The binder covers a largely helical surface of a DUF507 family protein from Nitrospirota, where exposed aliphatic and aromatic side chains lie among charged ones and a loop runs along one edge. The binder itself is a helical miniprotein of 89 residues.

Target sequence: MMLSDDKVSHLSHIVVTGLKTKKLVKLIADEPAIRKTIKSILTAHLNVWQDVDAAVRKKVKSLKKGLTEGTQEWDIMYRKFFEEESARRGGTFT

Starting binder sequence: SVLAINSVLAKVMAEINLDEVEGKEGDPKARKLAKQARKIRKAYEEGSDTEEGMKRVEKELKKAMKNWSPENLKLFDSLQKALRKLVRQ

Structure prediction before any mutation:
């Protein structure tokens, strides 16, 4: 997943606006806290995704030089290694 | 309520999925994800302020989740847990 800072801000706005229109604003202690928490979660997942993507691309290239991105063989290797690398870095899901 | 949270997060995940598949329209899996994301977006925009509307959005969300990556499932779970804590009654 690749998200810009602008996209992260937009997604957090969707959450706040949606909760307000569904009458959850009274139940929400602090709108800025919601924005901050959502942005933090999205940013953390973006950073992990970028690190995993980079590591996986290195691994695919090291195992078979010349394999072109977008081919079926590349996609199969990429997806397999992405899941493995994600699990390795995530450890226990909580 | 959880229904309202899931409805809002369904919209968020739809926009993330559409962004992730941009430029990948040749890939059948990407096209399926985009189609499901657009169904969520449409359901959300057509009326998600009523319980009936939010149930329609959640129905599309549950269908789409079956095809999400483990990473997107983890993201959804993290967002949902955080919002449930922040929206306590």
């Amino acid at each position: 997943m690749m998200l810009s800072d602008d996209k992260v801000s937009h997604l957090s706005h969707i959450v706040v606006t949606g909760l307000k229109t569904k009458k959850l604003v009274k139940l929400i202690a602090d709108e800025p806290a919601i924005r901050k928490t959502i942005k933090s979660i999205l940013t953390a997942h973006l950073n992990v995704w970028q690190d995993v993507d980079a590591a996986v691309r290195k691994k695919v290239k090291s195992l078979k030089k010349g394999l072109t991105e977008g081919t079926q063989e590349w996609d199969i290797m990429y997806r397999k290694f992405f899941e493995e690398e994600s699990a390795r870095r995530g450890g226990t899901f909580t | 309520s959880v229904l309202a949270i899931n409805s809002v997060l369904a919209k968020v995940m739809a926009e993330i999925n559409l962004d992730e598949v941009e430029g990948k329209e040749g890939d059948p899996k990407a096209r399926k994800l985009a189609k499901q994301a657009r169904k969520i977006r449409k359901a959300y925009e057509e009326g998600s302020d009523t319980e009936e509307g939010m149930k329609r959005v959640e129905k599309e969300l549950k269908k789409a989740m079956k095809n999400w990556s483990p990473e997107n499932l983890k993201l959804f779970d993290s967002l949902q847990k955080a919002l449930r804590k922040l929206v306590r009654q």

Every structure here is a computer model, and every effect on binding is judged from such models rather than measured.

At the start, the binder's first helix lies against target Leu11, Ile14 and Val15, and its fourth runs along target Ile34, Ile38, Ile41, Leu42 and Phe82. Binder loops reach target Lys22 and Arg79. Each trial mutates the reference, meaning the best binder so far, and is compared with it.

The first trial changes serine 7 to valine in the first helix and leucine 79 to tyrosine in the fourth. Ser7 grazes target Lys22, while Leu79 rests on target Ile38 and Ile41. Predicted affinity falls sharply. Val7 remains peripheral, and Tyr79 adds target Leu42, but binder Leu83 loses target Ile38. A polar hydroxyl may suit this oily patch poorly, although the mutations are not tested separately.

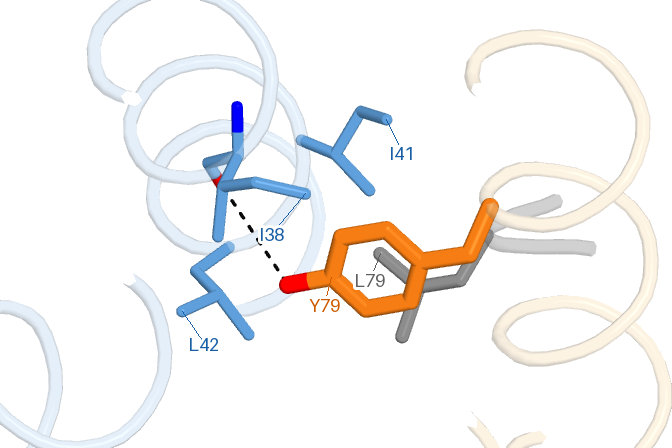
Leucine 79 to tyrosine beside target Ile38, Ile41 and Leu42, with the old side chain gray, the new one orange and target residues blue. Dashes in these pictures mark polar contacts in a single prediction; the text follows the consensus of the predictions, so the two can differ.

Next comes proline 70 to aspartate, at a fourth-helix position that only brushes target Glu83. Predicted binding is essentially unchanged. The aspartate just reaches target Phe93, so neither side chain appears to contribute much here.

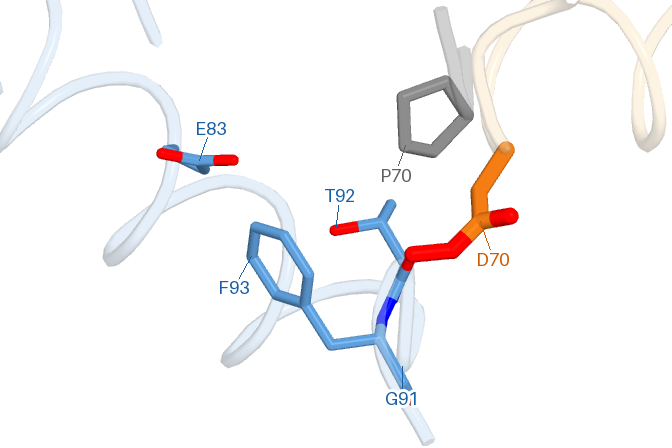
Proline 70 to aspartate, with target Glu83 and Phe93.

Leucine 9 to lysine alters a first-helix residue in slight contact with target Val15. The mutation is predicted to weaken binding. Lys9 finds no steady partner, and binder Val12 loses target Leu11 and Ile14. The leucine probably helps position the helix, a job that a flexible, charged chain does less well.

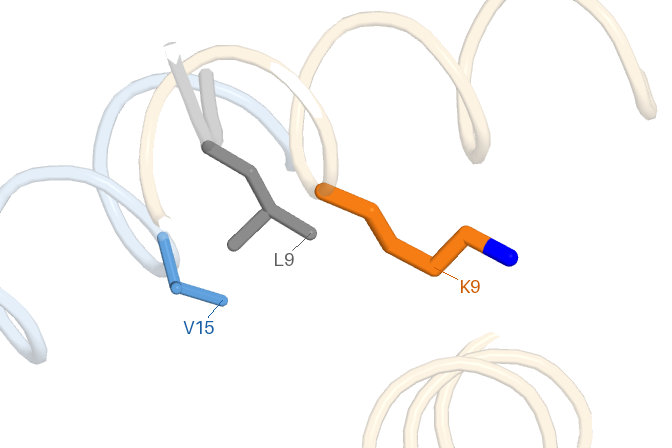
Leucine 9 to lysine, with target Val15.

Valine 8 to tyrosine and valine 12 to glutamine are tried together. Val8 sits against target Val15, Gly18 and Lys22, and Val12 against target Leu11 and Ile14. Predicted binding is much weaker, and the binder can no longer be placed reliably. A ring may not fit where the helix approaches a glycine, or an amide may be unwelcome among hydrocarbons.

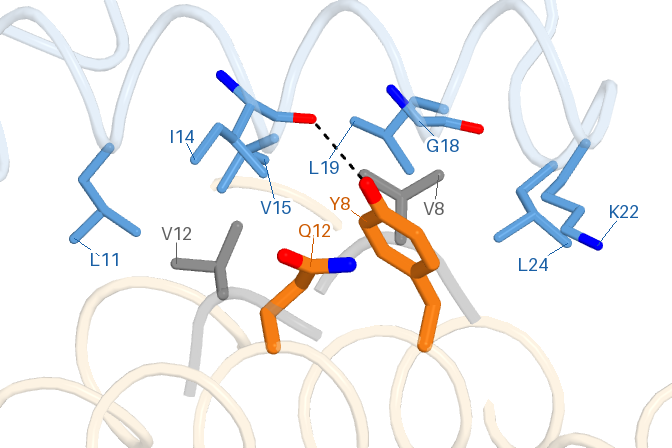
Valine 8 to tyrosine and valine 12 to glutamine, with target Leu11, Ile14, Val15, Gly18 and Lys22.

Another trial combines glutamate 15 to glutamine with leucine 79 to tyrosine. Glu15 skims target Lys7, Leu11 and Ile14 from the first helix, and Leu79 lies on target Ile38 and Ile41. The pair is predicted to destabilize the complex severely, leaving its geometry uncertain. Tyr79 is the likelier cause, since it also appears in the first trial's large loss.

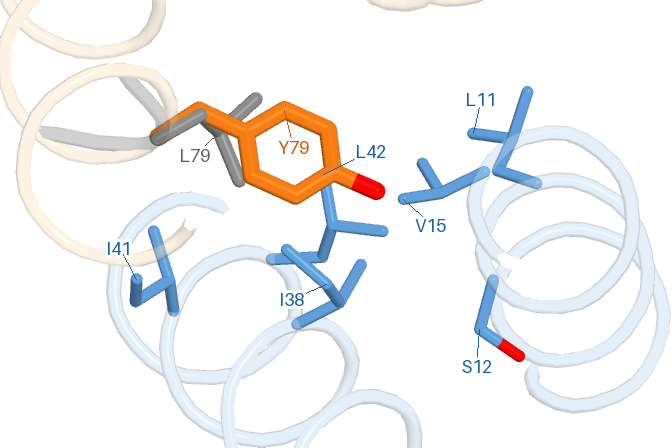
Leucine 79 to tyrosine, overlaid on the earlier pose near target Ile38, Ile41 and Leu42.

In the fourth helix, glutamate 71 to leucine accompanies aspartate 77 to arginine. Glu71 touches target Phe82 and hydrogen-bonds to target Ser86, whereas Asp77 has no regular partner. Predicted affinity rises, and this variant becomes the reference. Leu71 gives up the hydrogen bond but nestles among target Val48, Val52, Phe82 and Ser86, and binder Asp19 gains a salt bridge to target Lys7. Replacing a carboxylate with hydrocarbon in a nonpolar site plausibly explains the gain, though Arg77, still without a partner, could help indirectly.

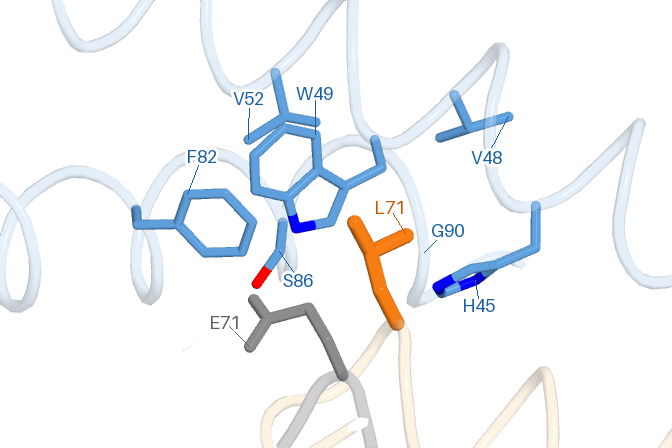
Glutamate 71 to leucine, with target Val48, Val52, Phe82 and Ser86.

Glycine 26 to threonine and aspartate 27 to glutamate both lie in the loop after the first helix. Gly26 hovers near target Gln72 and Asp75, and Asp27 forms a salt bridge with target Arg79. Predicted affinity holds steady. Thr26 stays marginal and Glu27 keeps the bridge, which apparently accepts either length of acid.

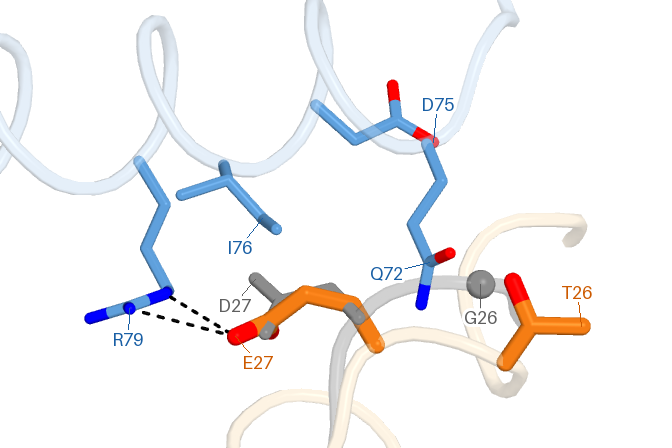
Glycine 26 to threonine and aspartate 27 to glutamate, with target Gln72, Asp75 and Arg79.

Serine 48 to glutamate replaces a loop residue that hydrogen-bonds to target Lys22 through both backbone and side chain. There is little change in predicted binding. Glu48 makes no lasting contact, so those bonds seem dispensable, perhaps because neighboring binder Asp49 also pairs with the lysine.

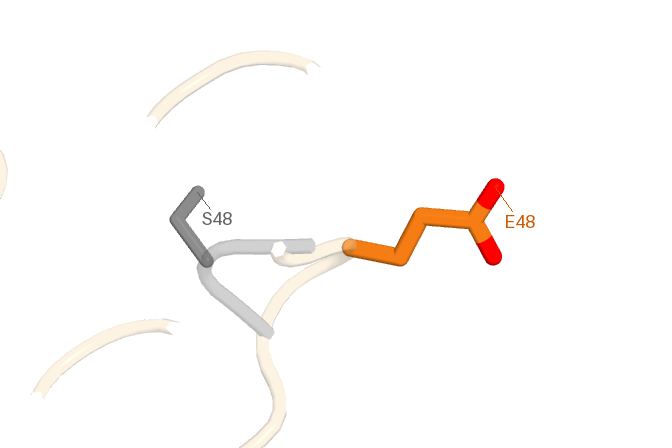
Serine 48 to glutamate, with the old binder overlaid on the new pose and no target residue near enough to show.

Leucine 79 to phenylalanine returns to the contact with target Ile38 and Ile41. The modelled complex is about as stable as before. Phe79 keeps both isoleucines and adds target Leu42, as tyrosine does. A ring therefore seems to fit, which points to the hydroxyl as tyrosine's likely liability.

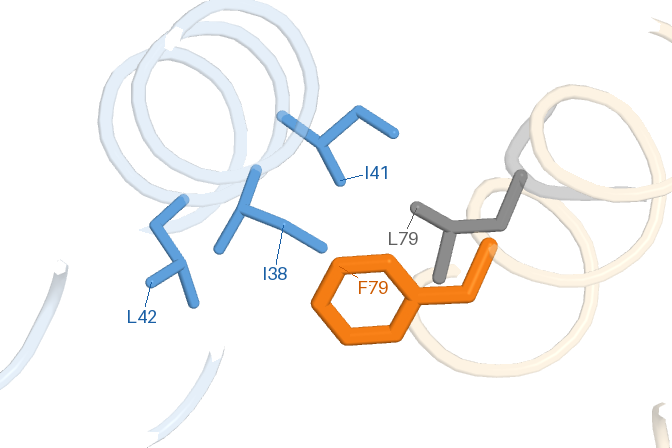
Leucine 79 to phenylalanine, with target Ile38, Ile41 and Leu42.

Valine 21 to threonine, at a first-helix position away from the target, is paired with leucine 71 to phenylalanine, at the site lined by target Val48, Val52, Phe82 and Ser86. Predicted affinity stays level. Thr21 remains out of contact, while Phe71 trades target Val52 and Ser86 for His45 and Trp49. This site seems to accommodate either hydrophobic shape.

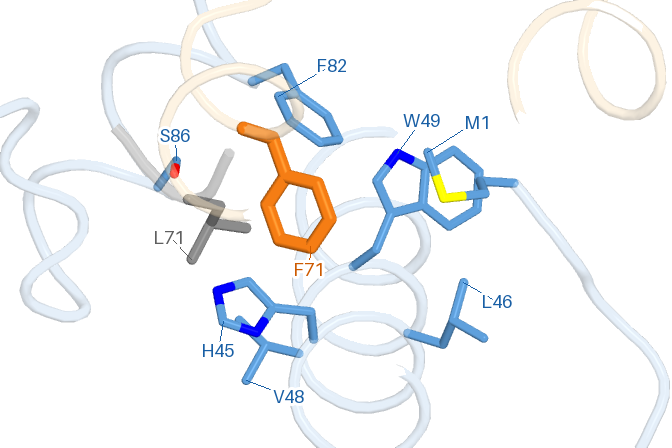
Leucine 71 to phenylalanine, with target His45, Val48, Trp49 and Phe82.

Aspartate 27 to serine removes the loop's charge opposite target Arg79. The mutation is predicted to leave binding much as it is. Ser27 leans on target Asp75 instead. The lost salt bridge may be worth little because water competes well for exposed charges.

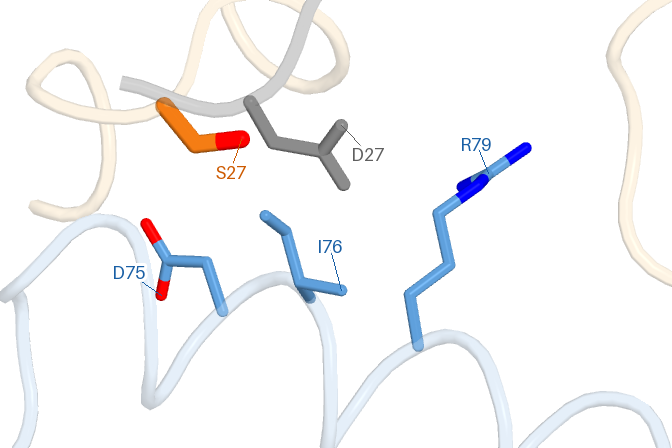
Aspartate 27 to serine, with target Asp75 and Arg79.

Lysine 24 to methionine and valine 87 to isoleucine affect separate loops. Lys24 lightly touches target Trp74, Asp75 and Tyr78, and Val87 does the same at target Leu19 and Ile28. Predicted binding hardly moves. Met24 settles onto its three neighbors and target Arg79, and Ile87 onto target Leu19, so closer packing at these margins brings no evident reward.

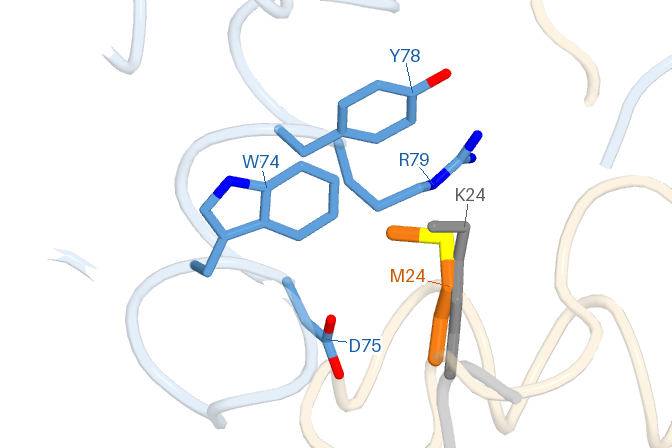
Lysine 24 to methionine, with target Trp74, Asp75, Tyr78 and Arg79.

Leucine 71 to arginine is tested with leucine 86 to phenylalanine. Leu71 occupies the site around target Val48 and Phe82, and Leu86, at the far end of the same helix, meets target Ile34 and Thr37. Together they are predicted to weaken binding. Arg71 lies against target Trp49 and Phe82, its backbone bonding to target His45, but leaves Val48 and Val52. Phe86 keeps the old contacts and adds target Ala29 and a backbone bond to Ile28. Charge at position 71 is the more obvious suspect, though the ring may share the blame.

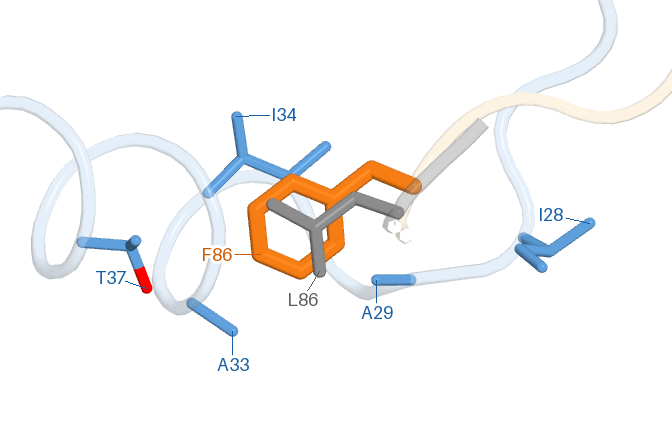
Leucine 86 to phenylalanine, with the old binder overlaid on the new pose near target Ile28, Ala29, Ile34 and Thr37.

Asparagine 17 to glycine is combined with proline 70 to aspartate. Asn17, in the first helix, has no steady target contact, and Pro70 now rests on target Ser86 and Ala87. Predicted binding is stronger, and both mutations join the reference. Asp70 keeps the proline's partners and Gly17 has none, while binder Asp27 gains target Ile76 and binder Asp49 hydrogen-bonds to target Thr21. Since Asp70 alone is neutral in the starting design, the glycine or the changed background may matter, but the local contacts offer no explanation.

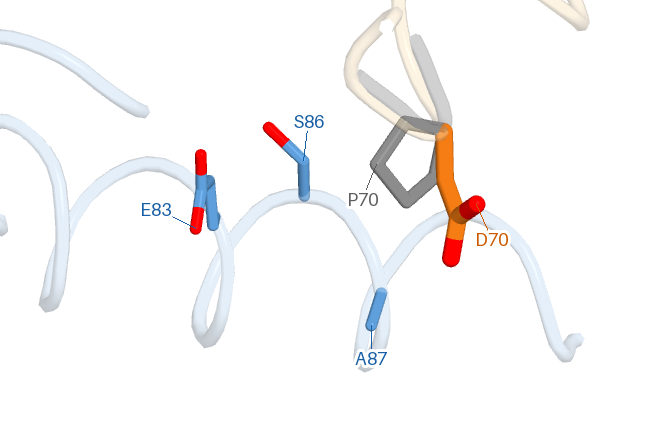
Proline 70 to aspartate, with target Glu83, Ser86 and Ala87.

Lysine 29 to tyrosine, in the second helix, comes with lysine 74 to arginine, in the fourth. Lys29 lies against the like-charged target Arg79, and Lys74 grazes target Arg89. Predicted affinity is about the same. Tyr29 removes the charge clash, and Arg74 bonds to the backbone of target Ser86 and touches Gly90. Lost contacts from binder Lys24 and Gly26 may offset these gains.

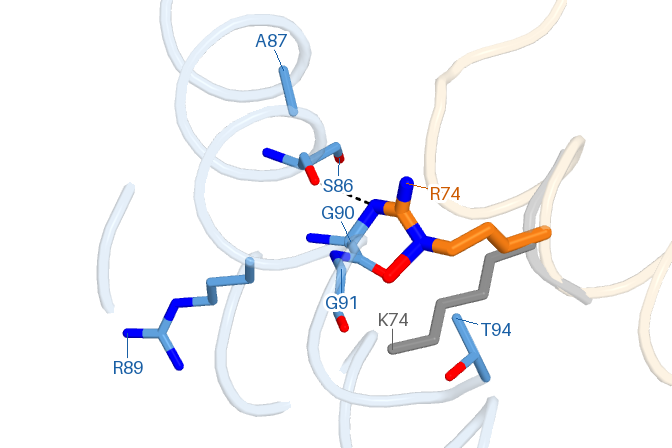
Lysine 74 to arginine, with target Ser86, Arg89 and Gly90.

Glycine 17 to isoleucine is tried with leucine 71 to proline. Gly17 is clear of the target, while Leu71 now contacts target His45, Val48, Trp49 and Phe82. Predicted affinity falls steeply. Ile17 touches nothing steadily, and Pro71 keeps target Trp49 and Phe82 and reaches Asp53, but loses His45 and Val48. Proline probably fills the site poorly and may distort the helix, although losing the glycine could also count.

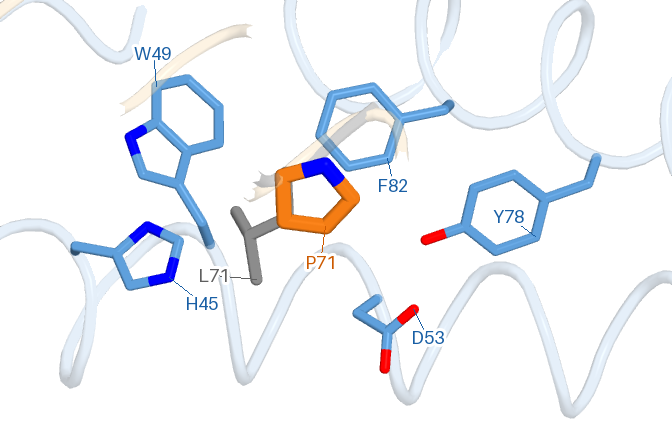
Leucine 71 to proline, with the old binder overlaid on the new pose near target His45, Trp49, Asp53 and Phe82.

Aspartate 19 to tryptophan and lysine 24 to glutamine alter the first helix and its following loop. Asp19 touches target Met1 and pairs with target Lys7, and Lys24 lies on target Asp75 and Tyr78. No clear shift in predicted binding follows. Trp19 spreads over target Leu3, Lys7, His10 and Leu11, and Gln24 keeps Tyr78 and hydrogen-bonds to target Arg79. The new packing may simply balance the surrendered salt bridge.

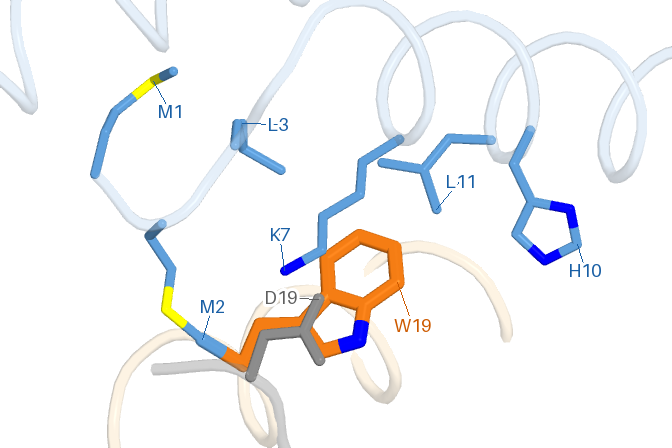
Aspartate 19 to tryptophan, with target Leu3, Lys7, His10 and Leu11.

Valine 2 to aspartate changes a residue at the binder's amino terminus with no steady target contact. The mutation is predicted to strengthen binding and enters the reference. Asp2 has no partner either, but binder Ala4 gains target Val25 and binder Val87 gains target Leu27. The effect looks indirect, perhaps because an acid favors the start of a helix.

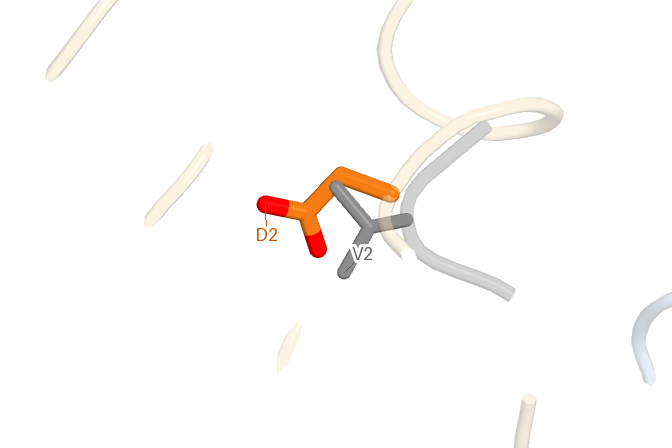
Valine 2 to aspartate, with no target residue near enough to show.

This reference is the best design of the series, with a confidently modelled interface and much stronger predicted binding than the start. It carries Asp2, Gly17, Asp70, Leu71 and Arg77.

Final binder sequence: SDLAINSVLAKVMAEIGLDEVEGKEGDPKARKLAKQARKIRKAYEEGSDTEEGMKRVEKELKKAMKNWSDLNLKLFRSLQKALRKLVRQ

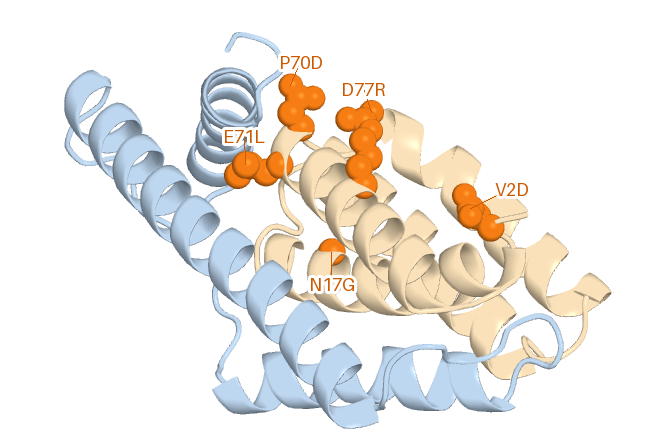
The final complex, with the target pale blue, the binder pale orange and side chains that differ from the start as orange spheres.

For this target, the predictions favor hydrophobic faces on the binder's first and fourth helices. The first presents compact Val8 and Val12 to the surface around target Leu11, Val15 and Gly18, with Leu9 in apparent support. The fourth offers leucine or phenylalanine at position 71, near target Val48 and Phe82, and at position 79, on target Ile38 and Ile41. Binder Leu75, Leu83 and Leu86 continue that face, though none is tested alone.

The predictions discourage lysine at position 9 and, on the evidence of paired mutations, tyrosine at 79, charge or proline at 71, and the combination of a ring at 8 with an amide at 12. Polar contacts from binder positions 19, 27 and 48 appear replaceable, and extra packing at the rim adds little. Away from direct contact, the predictions favor aspartate at position 2 and, less certainly, glycine at 17.